# Shaping a minibinder against a HicA family toxin

A histidine sits on a strand of the target, an addiction module toxin of the HicA family, sharing its sheet with arginines, threonines and a methionine. That sheet and a neighbouring helix form the site for a 90-residue minibinder.

Target sequence: MKAREVNRRIEHLGGKHTRQRGSHRMYEASTTHNGENVTARTTVAQHPGDIPNGTLRAIERDMEPVFGKGWLR

Starting binder: MTFAEGIRLLREARDLLKERGARAAYYDVMADAVDVFEELEHDDDGPDEEDVEMLADIFKRRVEDEGVPEDVRRIFERGLEAFLAAVRAR

Backbone model:
């Protein structure tokens, strides 16, 4: 999976990029769970080519509190 | 503590995983962290303390959640602490 597709899915699910440091884009999203605000953050390298699987899984885990499990499938 | 010292420790953690033939997932997460902090060191405006804190939290959690071995994880965390200390001393 390439960075552009990861970016698109995050943005479609309501994530906002807050800033970019070098080749890495920072994303943030929030939701309400049981009356409490939940915020999740991740960073995505904007390199061409496929994101390594371990990194892709880590990005998926980062945003699971807001987007739910399996949102990068 | 200096940015270079922080980067050296982060690279050491990554390199230990490679030398041991560790799981690809451990290496993937660690290499991404090294890449991020190397780019922060070379930022023309210098790294912002808030950005460094957020990124350190992200990668510390990723490394822990992935289950990276404790000895490697401690080296990585020392590298993060050194980098943060260098930012705060500016």
């Amino acid at each position: 999976m390439k960075a552009r597709e990861v970016n698109r899915r995050i943005e479609h699910l309501g994530g906002k990029h807050t800033r970019q440091r070098g080749s890495h884009r920072m994303y943030e999203a929030s939701t309400t769970h049981n009356g409490e605000n939940v915020t999740a953050r991740t960073t995505v390298a904007q390199h061409p080519g496929d994101i390594p699987n371990g990194t892709l899984r880590a990005i998926e885990r980062d945003m699971e509190p807001v987007f739910g499990k399996g949102w990068l499938r | 503590m200096t940015f270079a010292e922080g980067i050296r420790l982060l690279r050491e953690a990554r390199d230990l995983l490679k030398e041991r033939g560790a799981r690809a997932a451990y290496y993937d997460v660690m290499a991404d962290a090294v890449d991020v902090f190397e780019e922060l060191e070379h930022d023309d405006d210098g790294p912002d303390e808030e950005d460094v804190e957020m990124l350190a939290d992200i990668f510390k959690r990723r490394v822990e959640d992935e289950g990276v071995p404790e000895d490697v994880r401690r080296i990585f965390e020392r590298g993060l602490e050194a980098f943060l200390a260098a930012v705060r001393a500016r």

All structures and outcomes here come from computer predictions of the interface, not from measurements.

The binder meets the target with its second helix, its third helix and the loop between them. Each round makes one or more swaps in the incumbent, the best design so far, and compares the variant with it.

## Round 1: V36H/I58W/D65E

For binding to the target, is V36H/I58W/D65E an upgrade or a downgrade?

Prediction: A large downgrade. Before the swaps, the binder's Val36 (helix 2) rests against target His24, while in helix 3 its Ile58 lies on target Arg41 and Thr42 and its Asp65 grazes target Arg61. The variant cannot be placed reliably, so its contacts are unknown. Bulky rings may crowd the interface, but no single swap can be blamed. The starting design stays.

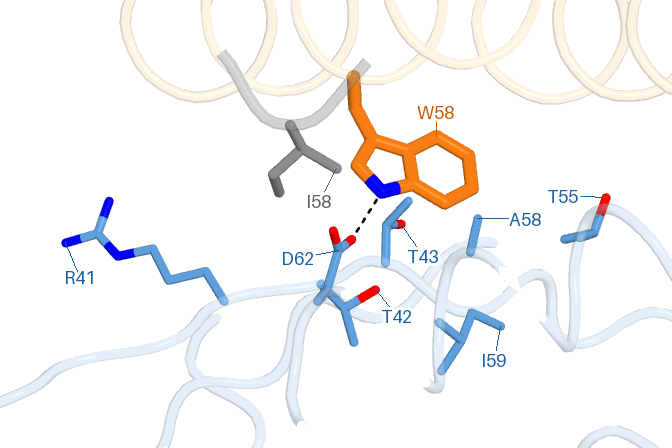
I58W near target Arg41, Thr42 and Thr43, with the old side chain gray, the new one orange and target residues blue. In every panel, a dashed line is a polar contact in that particular model; some don't hold up in repeat predictions, and the text doesn't count them.

## Round 2: D28T/R61D

Give a verdict on D28T/R61D: tighter, looser or the same binding?

Prediction: Looser, so both swaps are dropped. The binder's Asp28 (helix 2) nestles against target Pro52 and Gly54, hydrogen-bonding to the Gly54 backbone and, through its own backbone, to target Thr55. Threonine only brushes Thr55, and binder Asp32 trades its hydrogen bond with target His24 for one with Thr55. Binder position 61 (helix 3) goes from faint contact with target Asp62 to none that lasts. The losses around position 28 are the likelier cause, despite small gains elsewhere.

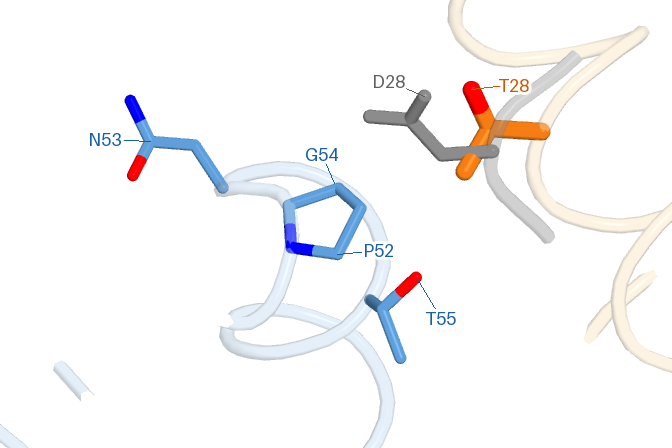
D28T beside target Pro52, Gly54 and Thr55.

## Round 3: D28Y/D32G/D65G

Does the binder do worse than the incumbent after D28Y/D32G/D65G?

Prediction: Yes, it binds far worse. Binder Tyr28 keeps only a glancing contact with target Thr55. One turn along helix 2, Gly32 gives up the aspartate's hydrogen bond to target His24 and its contact with Thr55, and binder Glu39 also loses its bond to His24. Binder position 65 skims target Arg61 as before. Stripping polar anchors from helix 2 probably does the damage, though glycines can also destabilize helices. Nothing is kept.

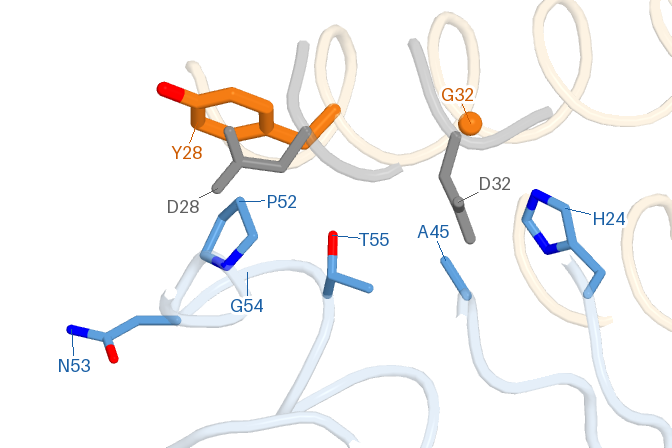
D28Y and D32G facing target His24, Pro52, Gly54 and Thr55.

## Round 4: R61Q

Is R61Q an upgrade or a downgrade for binding?

Prediction: Neither; a sideways move, and the incumbent stands. The binder's Arg61 hardly reaches target Asp62, and glutamine finds no lasting partner. Opposite charges seem to add little when they meet so loosely.

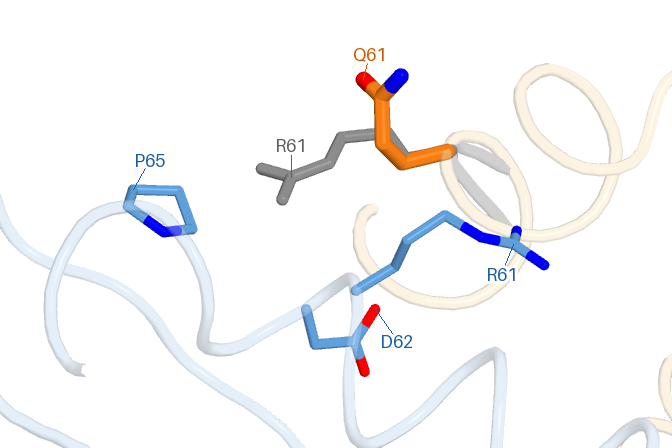
R61Q near target Arg61 and Asp62.

## Round 5: D51G/I58A

Tighter, looser or the same: what is the verdict on D51G/I58A?

Prediction: Much looser, and the pair is discarded. In helix 3, binder Asp51 forms salt bridges with target Arg19 and Arg21, and binder Ile58 covers target Arg41 and Thr42. After the swaps the binder sits differently, with Gly51 just skirting target Met26 and Arg41, and Ala58 skirting target His24 and Thr43. Losing a charge anchor and a hydrophobic contact together plausibly lets it slip.

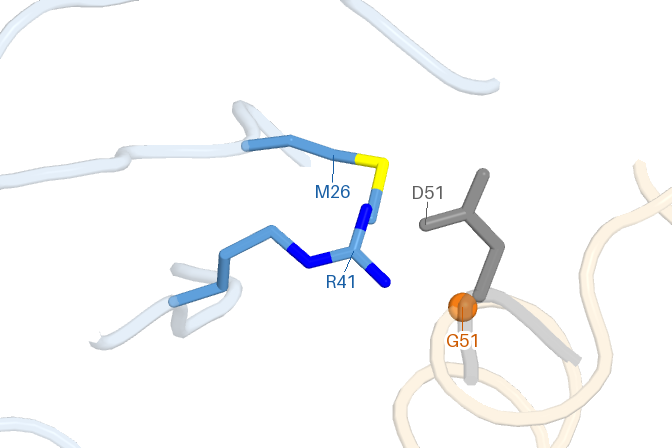
D51G near target Met26 and Arg41, with the old binder laid onto the new pose.

## Round 6: D28E

Is the binder worse than the incumbent after D28E?

Prediction: No, it binds about the same, and Asp28 stays. Binder Glu28 retains the contact with target Pro52 and the hydrogen bonds to Gly54 and Thr55, though it no longer lies against Gly54. Unlike threonine or tyrosine, it preserves a carboxylate, which suits the exposed backbone NH groups at the start of a helix such as the target's.

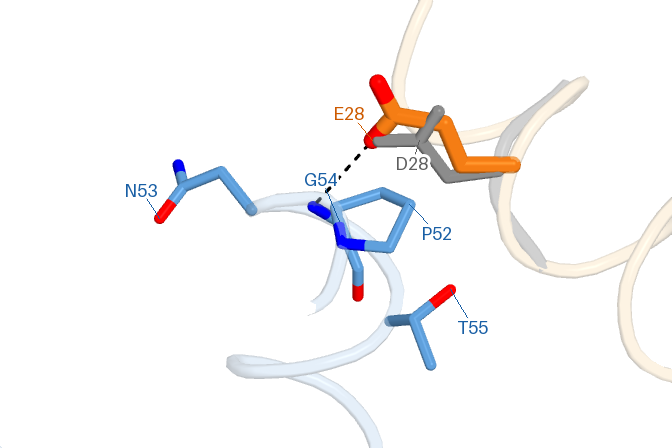
D28E beside target Pro52, Gly54 and Thr55.

## Round 7: L55M

For binding, is L55M an upgrade or a downgrade?

Prediction: Neither. At binder position 55 in helix 3, leucine and methionine both lean on target Met26 and Thr43. Similar hydrophobic side chains appear to do the same job, and Leu55 remains.

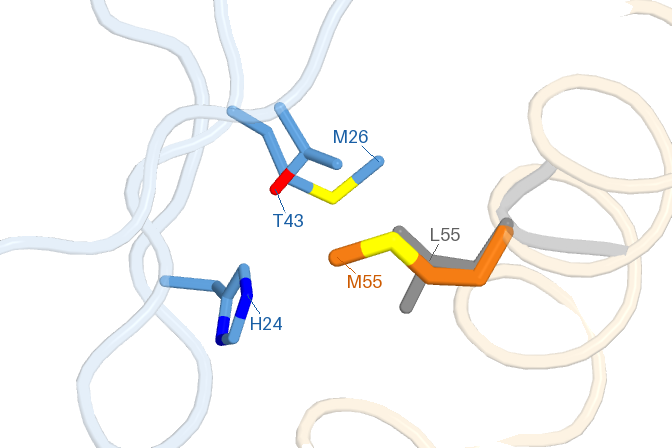
L55M against target Met26 and Thr43.

## Round 8: V36A

Give a verdict on V36A: tighter, looser or the same?

Prediction: Tighter, and this variant becomes the incumbent. Binder Ala36 still touches target His24, and other binder residues gain contacts: Asp32 with target His24, Glu39 with Gly22 and Asp51 with Met26. Trimming the branched valine probably lets helix 2 settle closer, and alanine also favors a helical backbone.

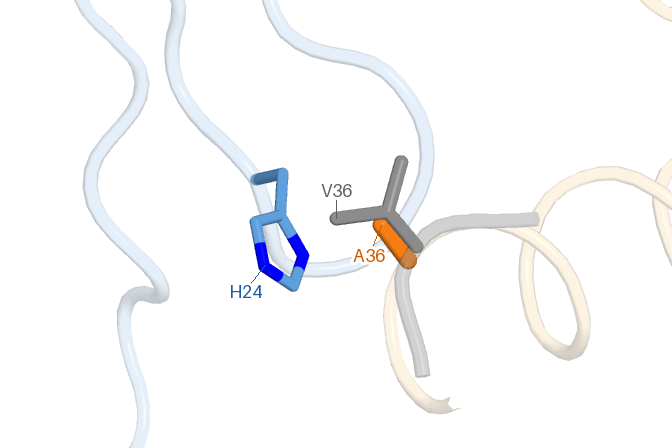
V36A next to target His24.

## Round 9: D32Q

Does D32Q leave the binder worse than the incumbent?

Prediction: Yes, it binds far worse, so Asp32 stays. That binder aspartate hydrogen-bonds to target His24 and fits against both His24 and Thr55. Glutamine makes only a hydrogen bond to Thr55, and binder Asp28 loses its hold on target Pro52 and Gly54. A salt bridge gained between binder Glu50 and target Arg19 does not compensate. The longer, neutral side chain seems to unsettle this whole end of helix 2.

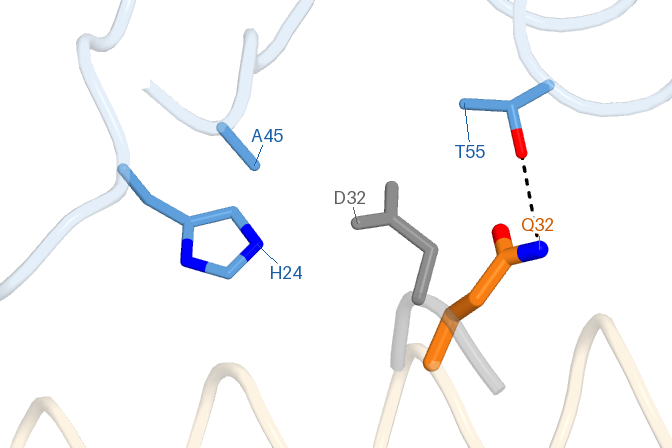
D32Q near target His24 and Thr55.

## Round 10: I58H

Is I58H an upgrade or a downgrade for binding?

Prediction: A large downgrade, and the swap is dropped. The incumbent's Ile58 lies across target Arg41, Thr42 and Thr43, whereas the histidine variant yields no trustworthy placement. A polar ring presumably suits this stretch of strand poorly. Together with the variants carrying tryptophan and alanine, this suggests a need for a medium-sized aliphatic side chain, though only histidine is tested alone.

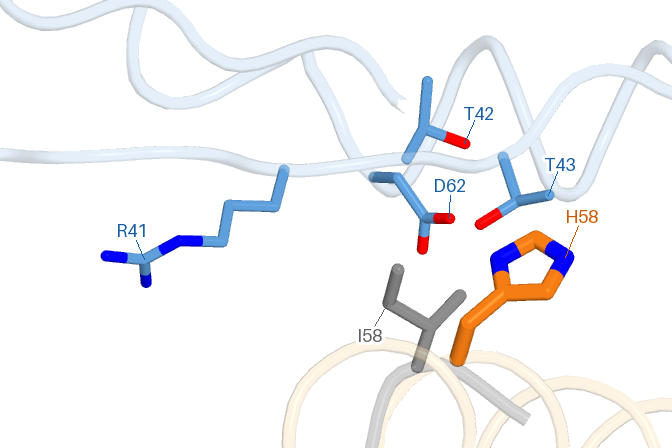
I58H near target Arg41, Thr42 and Thr43.

## Round 11: M54F

What is the verdict on M54F: tighter, looser or the same?

Prediction: The same, so the incumbent keeps Met54. At this binder position in helix 3, phenylalanine meets target Met26 and Arg41 just as methionine does. Either hydrophobic group apparently covers the patch adequately.

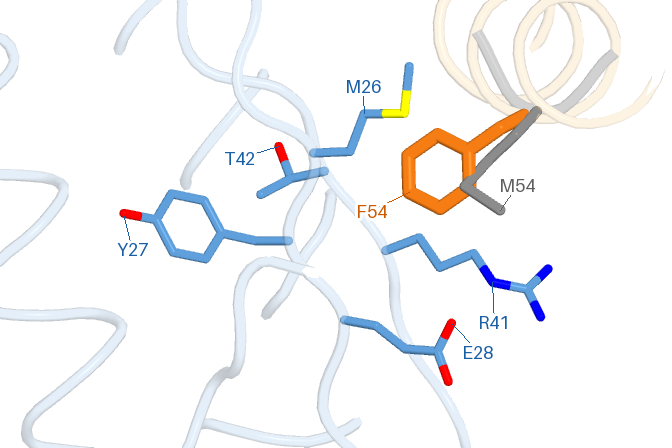
M54F against target Met26 and Arg41.

## Round 12: G21R/P47L

Is the binder worse than the incumbent after G21R/P47L?

Prediction: No, it binds better, and both swaps are carried forward. Both positions lie in binder loops, and neither holds a contact with the target before or after. Binder Glu50 gains a salt bridge to target Arg19. Altered loop geometry may be involved, but the contacts do not really explain the gain or separate the swaps.

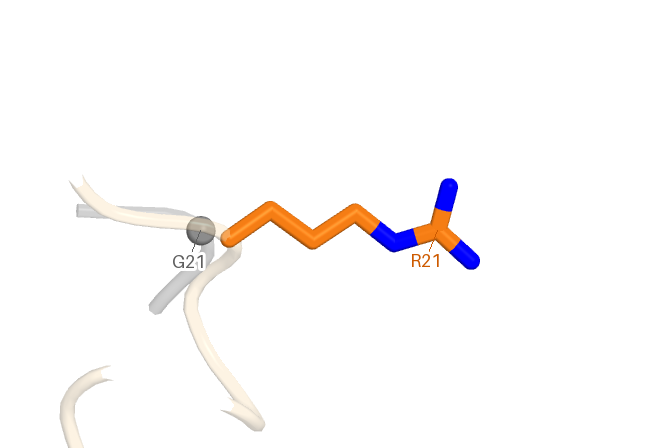
G21R, with no target residue close enough to be drawn.

## Round 13: D35E/M54F/L55F

For binding, is D35E/M54F/L55F an upgrade or a downgrade?

Prediction: An upgrade, and all three swaps enter the incumbent. Binder Glu35 (helix 2) keeps the aspartate's contact with target His24 and hydrogen bond to His47, and now rests against His47 too. Binder Phe54 adds target Thr42 to Met26 and Arg41, while Phe55 extends beyond target Met26 and Thr43 to Arg21 and His24. Larger side chains probably fill the interface more completely. M54F is neutral alone in round 11, so the gain may come from the other swaps or from the combination.

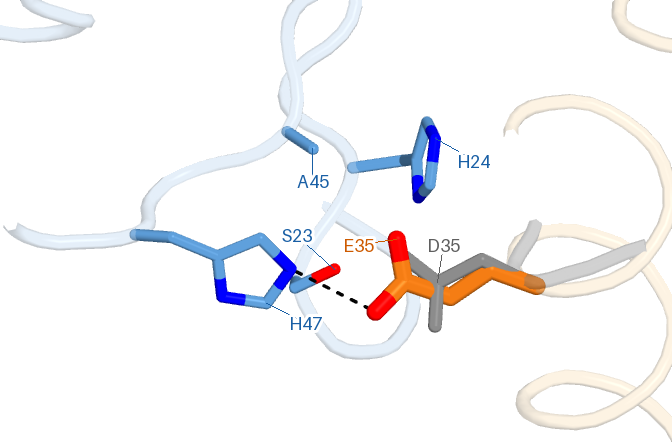
D35E beside target His24 and His47.

## Round 14: F54S

Give a verdict on F54S: tighter, looser or the same?

Prediction: Looser, so Phe54 stays. Binder Ser54 reaches target Met26 but lets go of Arg41 and Thr42, and binder Asp51 no longer presses against target Arg21 and Met26. Since methionine and phenylalanine both serve here, what serine lacks is probably hydrophobic bulk.

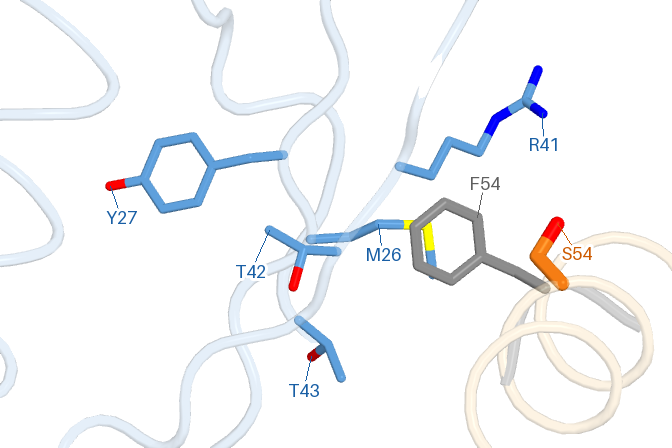
F54S near target Met26, Arg41 and Thr42.

## Round 15: D48E

Does the binder fare worse than the incumbent after D48E?

Prediction: No, it binds about the same, and the swap is not kept. In the incumbent's loop, Asp48 only brushes target Arg19 and Arg21. The longer glutamate forms a salt bridge with Arg19, and binder Leu47 meets Arg21. However, binder Asp43 loses its salt bridge to Arg21, and binder Asp51 its close fit against Arg19. The gains and losses seem to cancel.

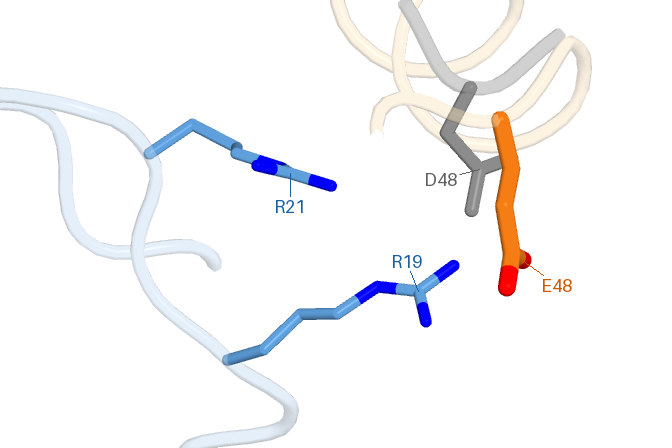
D48E near target Arg19 and Arg21.

## Round 16: E50P/D65R

Is E50P/D65R an upgrade or a downgrade for binding?

Prediction: Neither, and the incumbent stands. Binder position 50, early in helix 3, has no persistent target contact here as glutamate or proline. Binder Arg65 touches target Arg61 as the aspartate does, and adds a salt bridge to target Asp62 and a hydrogen bond to the backbone of target Ala58. It also puts positive charge beside that target arginine, which may offset the new bonds.

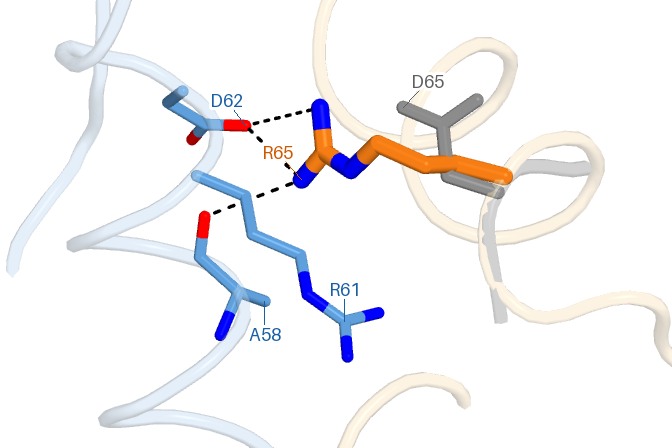
D65R among target Ala58, Arg61 and Asp62.

## The final design

The best design comes from round 13 and carries G21R/D35E/V36A/P47L/M54F/L55F. It is predicted to bind far better than the start, and its modelled interface is confident.

Final binder: MTFAEGIRLLREARDLLKERRARAAYYDVMADAVEAFEELEHDDDGLDEEDVEFFADIFKRRVEDEGVPEDVRRIFERGLEAFLAAVRAR

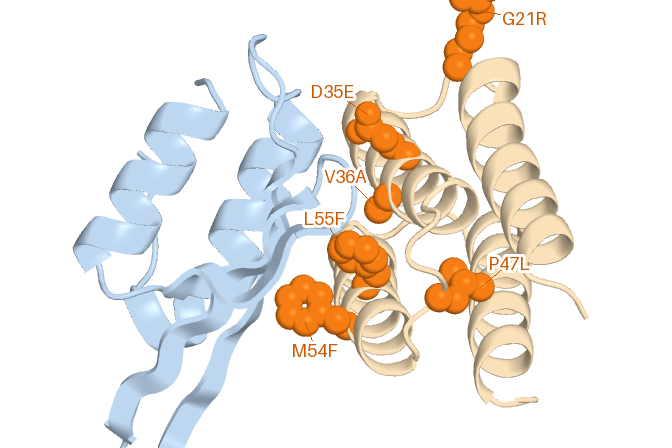
The whole final complex, with the target pale blue, the binder pale orange and side chains that differ from the start as orange spheres.

## What this target wants

Along binder helix 2, the predictions favor acidic side chains around a small one: aspartate or glutamate at 28 for the backbone of target Gly54, aspartate at 32 for target His24, and alanine at 36 to leave that histidine room. Binder Glu35 and Glu39 complete the network with target His47, Ser23 and His24.

Along helix 3, they favor hydrophobic cover for target Met26 and the Arg41 to Thr43 strand: phenylalanine or methionine at binder position 54, a large nonpolar residue at 55 (phenylalanine in the best design), and isoleucine at 58.

Complementary charges flank this patch. Binder Asp51 pairs with target Arg19 and Arg21, Asp43 with target Arg21, Arg62 with target Asp62, and Glu66 with target Arg61, although none of these binder residues is swapped alone. Binder positions 48, 50, 61 and 65 look more tolerant, and an added salt bridge need not improve predicted binding.

The predictions argue against glutamine at binder position 32, serine at 54 and histidine at 58. With less certainty, because the swaps come in groups, they also disfavor removing the acid at 28 or 51, a ring at 36, and a much larger or smaller side chain at 58.